# Minibinder rounds against a GNAT family N-acetyltransferase

The target is a GNAT family N-acetyltransferase from an unclassified Brevundimonas.

Target sequence: MSPVIETDRLILRPVAVGDYEDLCALLADPGFFRHIFPQALNAEEAWFRLLRDIGHWQVMGYGNWTIRTRDDGRYVGSVGLLNYHRIVEPAFDAPEIGWGLSPVFQGKGMAFEAAAAVVAWAEQHLKADRLVCMISPDNAPSLALAGRLGFAPYADTTYKGDAVILLERLSHEGLGNVAGH

Starting minibinder, the first template: MMDERLRSVYESLSERGKRAFLEILERRKRNSKNNSEKIKKAFIIALLYFLHEQFGLEEEDIKKALRR

Every structure and every outcome below is computed; the changes in binding are predictions, and none has been measured.

## 1. I45W + L47I + Y49K + R68K

Together these swaps are predicted to leave the binder's hold on the target much looser than the template's. I45, L47 and Y49 sit on binder helix 3. In the template I45 packs against target A140, L143 and A144, L47 against P153, and Y49 against A144, G147 and R148. R68, in a loop, only grazes E168. The model no longer places the variant with confidence, so its new contacts can't be read. One likely contributor is Y49K, which brings a positive charge towards the target's own R148. The template is unchanged.

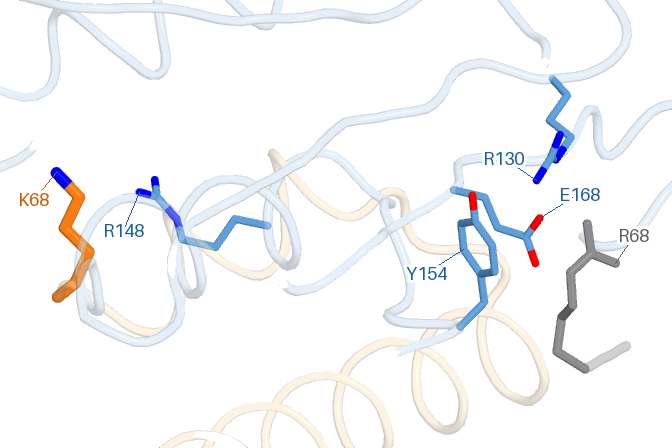
R68K near target R130, R148, Y154 and E168, with the old side chain gray, the new one orange, the target's residues blue, and the variant laid onto the earlier design's pose. These views use one predicted model apiece and draw its polar contacts as dashes; the description keeps to bonds found in a majority of the models.

## 2. R28K + I45L + F50M + E53V

R28K + I45L + F50M + E53V: a far worse binder, by prediction. On helix 2, R28 forms a salt bridge with target D156. On helix 3, I45 packs on A140, L143 and A144, F50 covers G147, G150, F151 and A152, and E53 lies against R148. With the swaps, no reliable placement comes out. Losing the aromatic ring at 50 may hurt, since methionine offers no flat face to that glycine-containing stretch, but the four swaps can't be separated. The template stays.

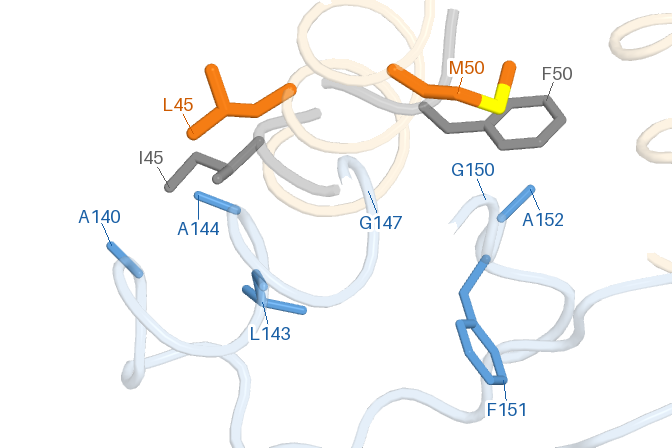
F50M and I45L beside target A140, L143, A144, G147, G150, F151 and A152.

## 3. I39R

Predicted affinity for the I39R variant goes down sharply. I39, on helix 3, packs on target P137 and D156. R39 does little more than brush D156, T157 and T158, and the binder settles in a different pose. Arginine could in principle pair with the acid of D156, but no salt bridge appears. The likely reason for the loss is that a charged side chain is a poor substitute for a greasy one against P137. The template keeps I39.

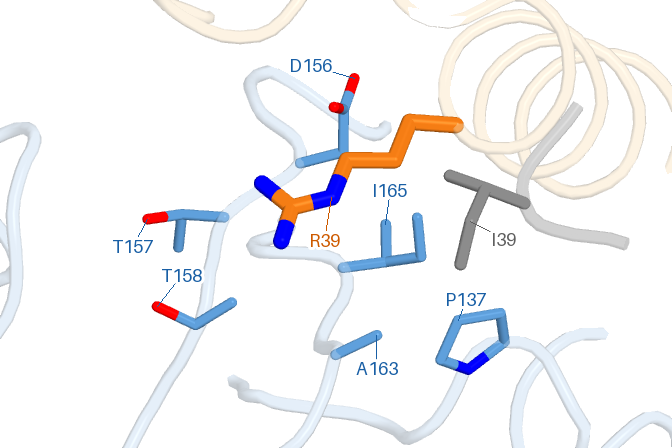
I39R near target P137, D156, T157, T158, A163 and I165.

## 4. A42W

Introduced into the binder, A42W gives an affinity that is predicted to be severely compromised. A42 is a small residue on helix 3, packed on target P137 and I165. With tryptophan there, the model finds no placement it trusts. Since this swap is made alone, the effect belongs to it, and size is the natural suspect: the ring system is far larger than alanine's methyl group and probably doesn't fit between the two surfaces. A42 remains in the template.

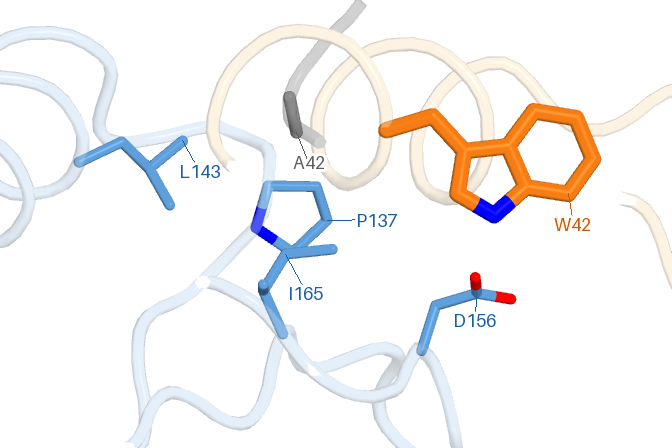
A42W near target P137, L143, D156 and I165, with the variant laid onto the earlier design's pose.

## 5. K18R

K18R is predicted to leave the binder's hold on the target tighter than the template's. Position 18 is on helix 2 and has no steady target contact as either lysine or arginine. What changes is the pose, which shifts. I24 now packs on P153, and R27 packs on Y154 and forms a salt bridge with E168. In exchange, I45 loses A140 and F50 loses G147. The new salt bridge may account for part of the gain, but the contacts don't show why this swap, which keeps the positive charge, moves the binder. K18R is carried forward.

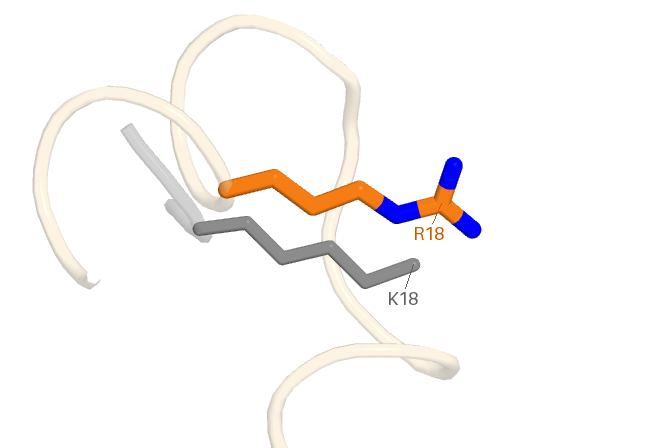
K18R, with the old binder laid onto the new pose and no target residue close enough to be drawn.

## 6. N31A + A46R + Y49F + F50L

N31A + A46R + Y49F + F50L: a much worse binder, the model predicts. N31, on helix 2, packs on target P90 and A155, and its side chain hydrogen-bonds to the backbone of Y154; alanine can't make that bond. On helix 3, A46 packs on L143 and P153, Y49 on A144, G147 and R148, and F50 on G150, F151 and A152. The variant has no dependable pose. A46R looks especially costly, as it pushes a long charged side chain at two nonpolar residues, though the round doesn't isolate it. The template stands.

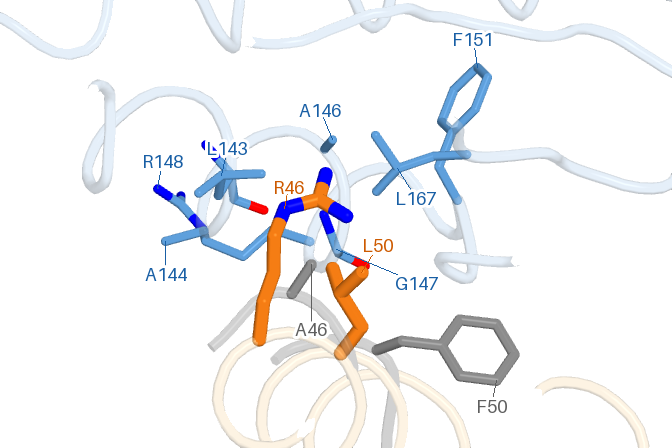
A46R and F50L near target L143, A144, A146, G147, R148, F151 and L167.

## 7. R27K + I39F + A46V + F50H

Predicted affinity for the R27K + I39F + A46V + F50H variant goes down, though the pose holds. K27, on helix 2, keeps both the packing on Y154 and the salt bridge with E168. On helix 3, F39 keeps P137, D156 and A163 and adds I165, while V46 keeps L143 and P153 and adds L167. H50 still packs on G150, F151 and A152, and its side chain hydrogen-bonds to the backbone of G150 and F151. Elsewhere, K38 gains P137, I45 regains A140, and F43 loses Y154 and A155. On paper this is mostly gain, so the contacts don't explain the result. None of the four swaps is kept.

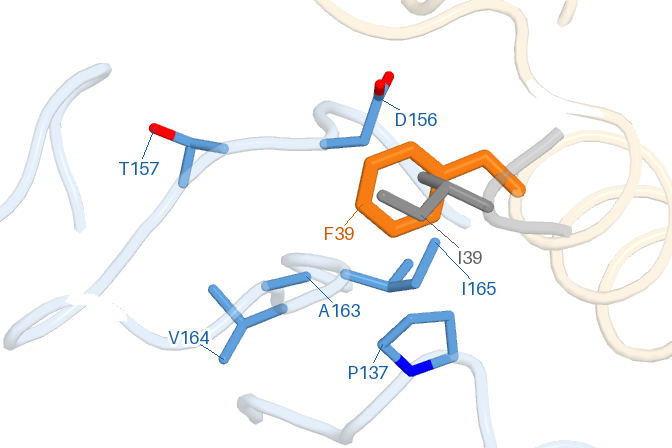
I39F near target P137, D156, T157, A163, V164 and I165.

## 8. F43A + I45Q + A46Q + E53D

Introduced together, F43A + I45Q + A46Q + E53D give an affinity that is predicted to be badly compromised. All four positions are on helix 3. F43 packs on target P153, Y154, A155 and I165; I45 now only skims A140, L143 and A144; A46 packs on L143 and P153; and E53 packs on R148. No trustworthy pose survives. The two glutamines are plausible culprits, because they set polar groups against a nonpolar patch, but the blame can't be divided. The template is kept.

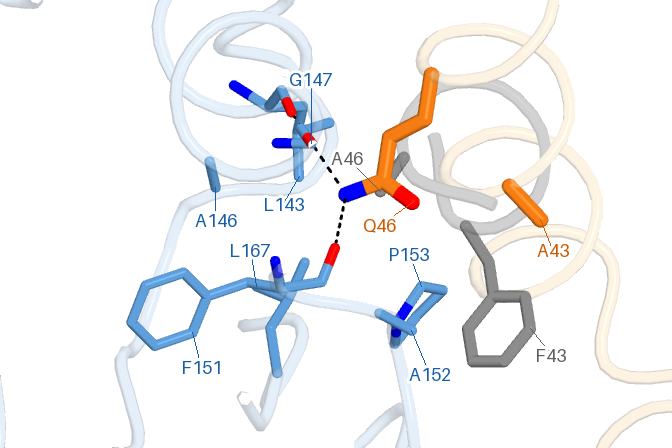
A46Q and F43A near target L143, A146, G147, F151, A152, P153 and L167.

## 9. N31R + I39Y + A46I + F50I

N31R + I39Y + A46I + F50I is predicted to leave the binder's hold on the target looser than the template's. R31 gives up P90, A155 and the hydrogen bond to the Y154 backbone, and instead packs on Y154 and pairs with E168. Y39 keeps its old contacts, adds I165 and hydrogen-bonds to the T157 backbone. I46 adds I165 and L167. I50 swaps G150 and F151 for G147.

The pose shifts too. K38 gains P137, A42 gains L143 and I45 gains A140, but I24 loses P153, R27 loses Y154, and S32 loses its side-chain hydrogen bond to the D156 backbone. Perhaps the gains don't repay the polar contacts given up. The template stays.

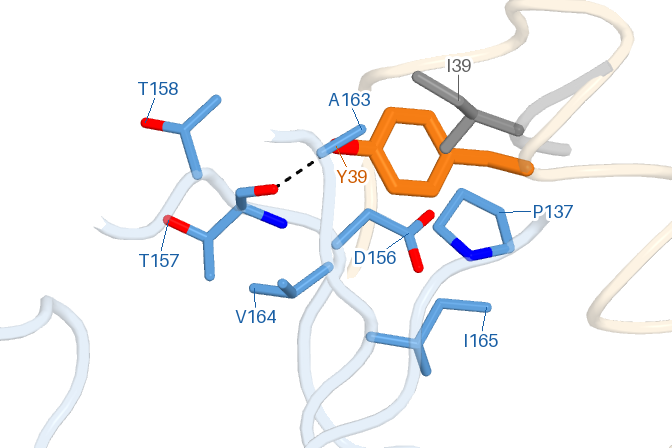
I39Y near target P137, D156, T157, T158, A163, V164 and I165.

## 10. N34F

N34F: a worse binder, by prediction. N34 is in the loop between helices 2 and 3 and has no steady target contact. F34 merely grazes D156. Further away, F55 picks up A179 and I39 lets go of A163. The swap is made alone, so the loss is its own. A likely reason is that a greasy ring has little to offer a charged aspartate. N34 stays in the template.

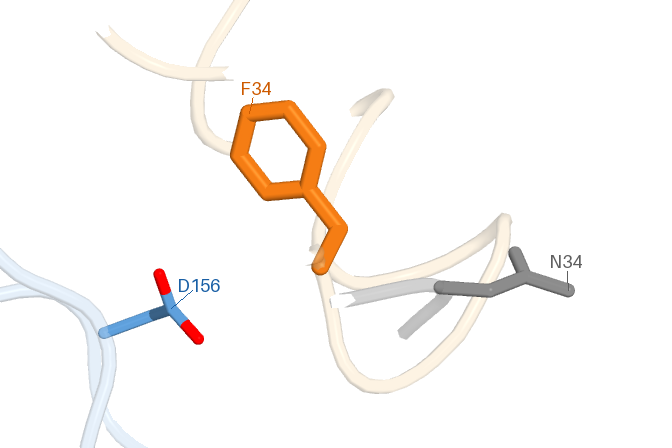
N34F near target D156, with the old binder laid onto the new pose.

## 11. K33H + K38Y + Y49H + Q54L

Predicted affinity for the K33H + K38Y + Y49H + Q54L variant goes down by a wide margin. K33, in the loop, touches D156 lightly. On helix 3, K38 holds a salt bridge with target D138, Y49 packs on A144, G147 and R148, and Q54 just reaches G150. The modelled variant has no pose worth reading. K38Y probably matters, since a neutral tyrosine can't replace the salt bridge, but any of the four could contribute. The template doesn't change.

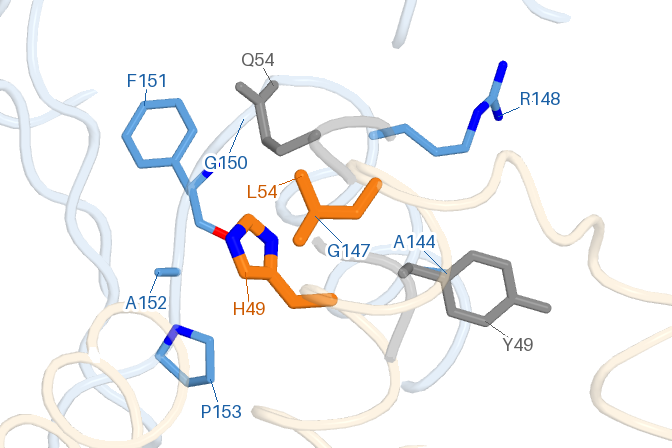
Y49H and Q54L near target A144, G147, R148, G150, F151, A152 and P153, with the variant laid onto the earlier design's pose.

## 12. Q54M

Introduced into the binder, Q54M gives an affinity that is predicted to be strongly compromised. Q54, towards the end of helix 3, has only a faint contact with G150, and M54 has an equally faint one with L175. The visible losses are elsewhere: I24 drops P153, A42 drops I165 and Y49 drops G147. Those lost contacts fit a weaker hold, but nothing at position 54 itself explains so large an effect. Q54 is retained.

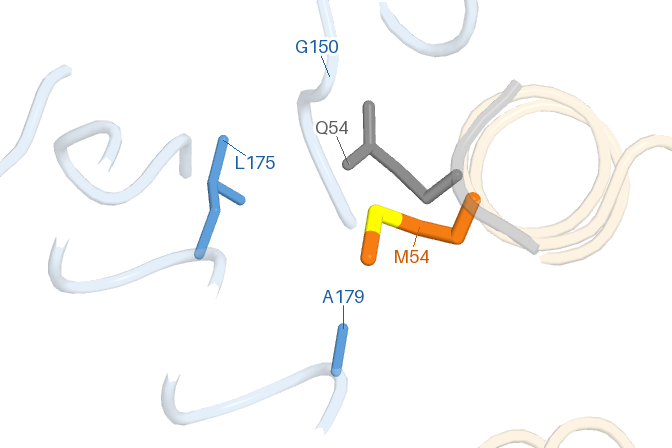
Q54M near target G150, L175 and A179.

## 13. R28Y + F43A + L47V + E53Q

R28Y + F43A + L47V + E53Q is predicted to leave the binder's hold on the target tighter than the template's. Y28 trades the salt bridge with D156 for a hydrogen bond to it, and also packs on P153, Y154, A155 and D156. On helix 3, A43 keeps only P153, while V47 still packs on P153 and Q53 on R148.

Around them, the N34 backbone gains a hydrogen bond to D156 and I45 regains A140, while I39 loses A163, F50 loses F151, and S32 loses its bond to the D156 backbone. Tyrosine plausibly suits this spot because it is both aromatic and able to hydrogen-bond, though the swaps aren't tested singly. F43A also appears in round 8, so its company matters. All four swaps enter the template.

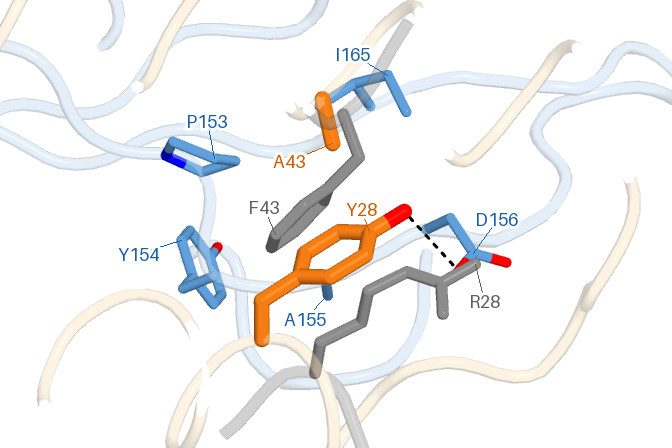
R28Y and F43A near target P153, Y154, A155, D156 and I165.

## 14. E23R

E23R: no real change in predicted binding. E23, on helix 2, has no steady contact with the target, and R23 only brushes V178 and G180. S32 regains its side-chain hydrogen bond to the D156 backbone. Even a reversal of charge seems to count for little where the side chain hardly meets the target. The template keeps E23.

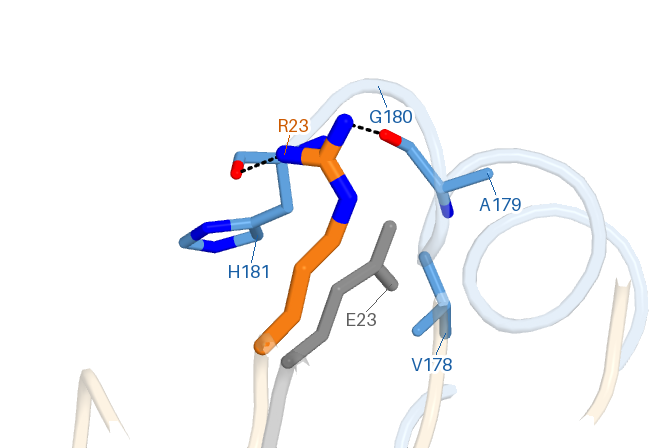
E23R near target V178, A179, G180 and H181.

## 15. R27H + K33H + A42R + A46V

Predicted affinity for the R27H + K33H + A42R + A46V variant goes down steeply. R27 packs on Y154 and pairs with E168, despite sitting near the target's R130. K33 hydrogen-bonds to D156 through its backbone, A42 packs on P137 and I165, and A46 on L143 and P153. The variant loses any confident placement. A42R is a reasonable suspect, being bulky and charged where a small nonpolar residue packs, but it isn't isolated. The template stays as it is.

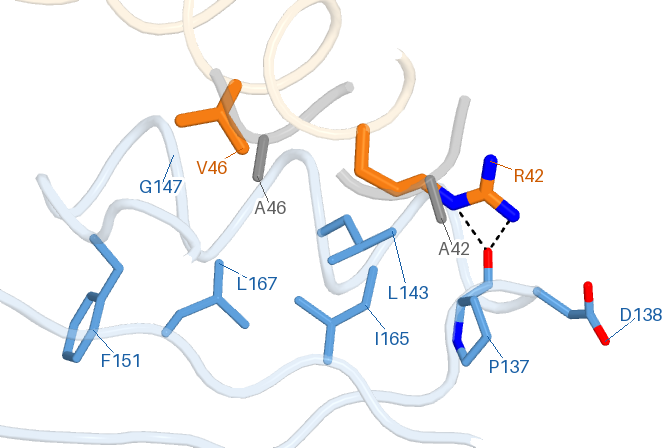
A42R and A46V near target P137, D138, L143, G147, F151, I165 and L167.

## The final design

The final design carries K18R, R28Y, F43A, L47V and E53Q, and is predicted to bind far better than the starting one.

Final sequence: MMDERLRSVYESLSERGRRAFLEILERYKRNSKNNSEKIKKAAIIAVLYFLHQQFGLEEEDIKKALRR

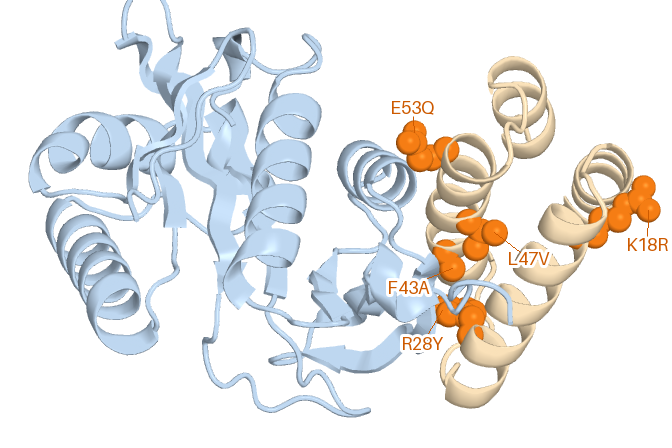
The whole final complex, with the target pale blue, the binder pale orange, and the side chains that differ from the start shown as orange spheres.

## What this target wants from a binder

The predictions favor a helix 3 that lays a mostly nonpolar face on the target. Position 42 should stay small: tryptophan alone is very costly there. Position 39 wants a nonpolar side chain, and arginine alone fails; phenylalanine and tyrosine keep the contacts, but only in combinations that lose. I45 and A46 face A140, L143 and P153, where polar or charged replacements appear only in losing groups. Y49 and F50 are best left aromatic, as every replacement tried falls in a losing combination.

Around D156, the favored set is a tyrosine at 28, S32, and backbone hydrogen bonds from 33 and 34, with no phenylalanine at 34. Positive charge suits 27, facing E168, and 38, facing D138. N31 is worth keeping for its bond to the Y154 backbone, and Q54 for reasons the contacts don't show.

Above all, avoid bulk or charge where small nonpolar residues pack. Most of these lessons rest on swaps made together, so they are leads rather than rules.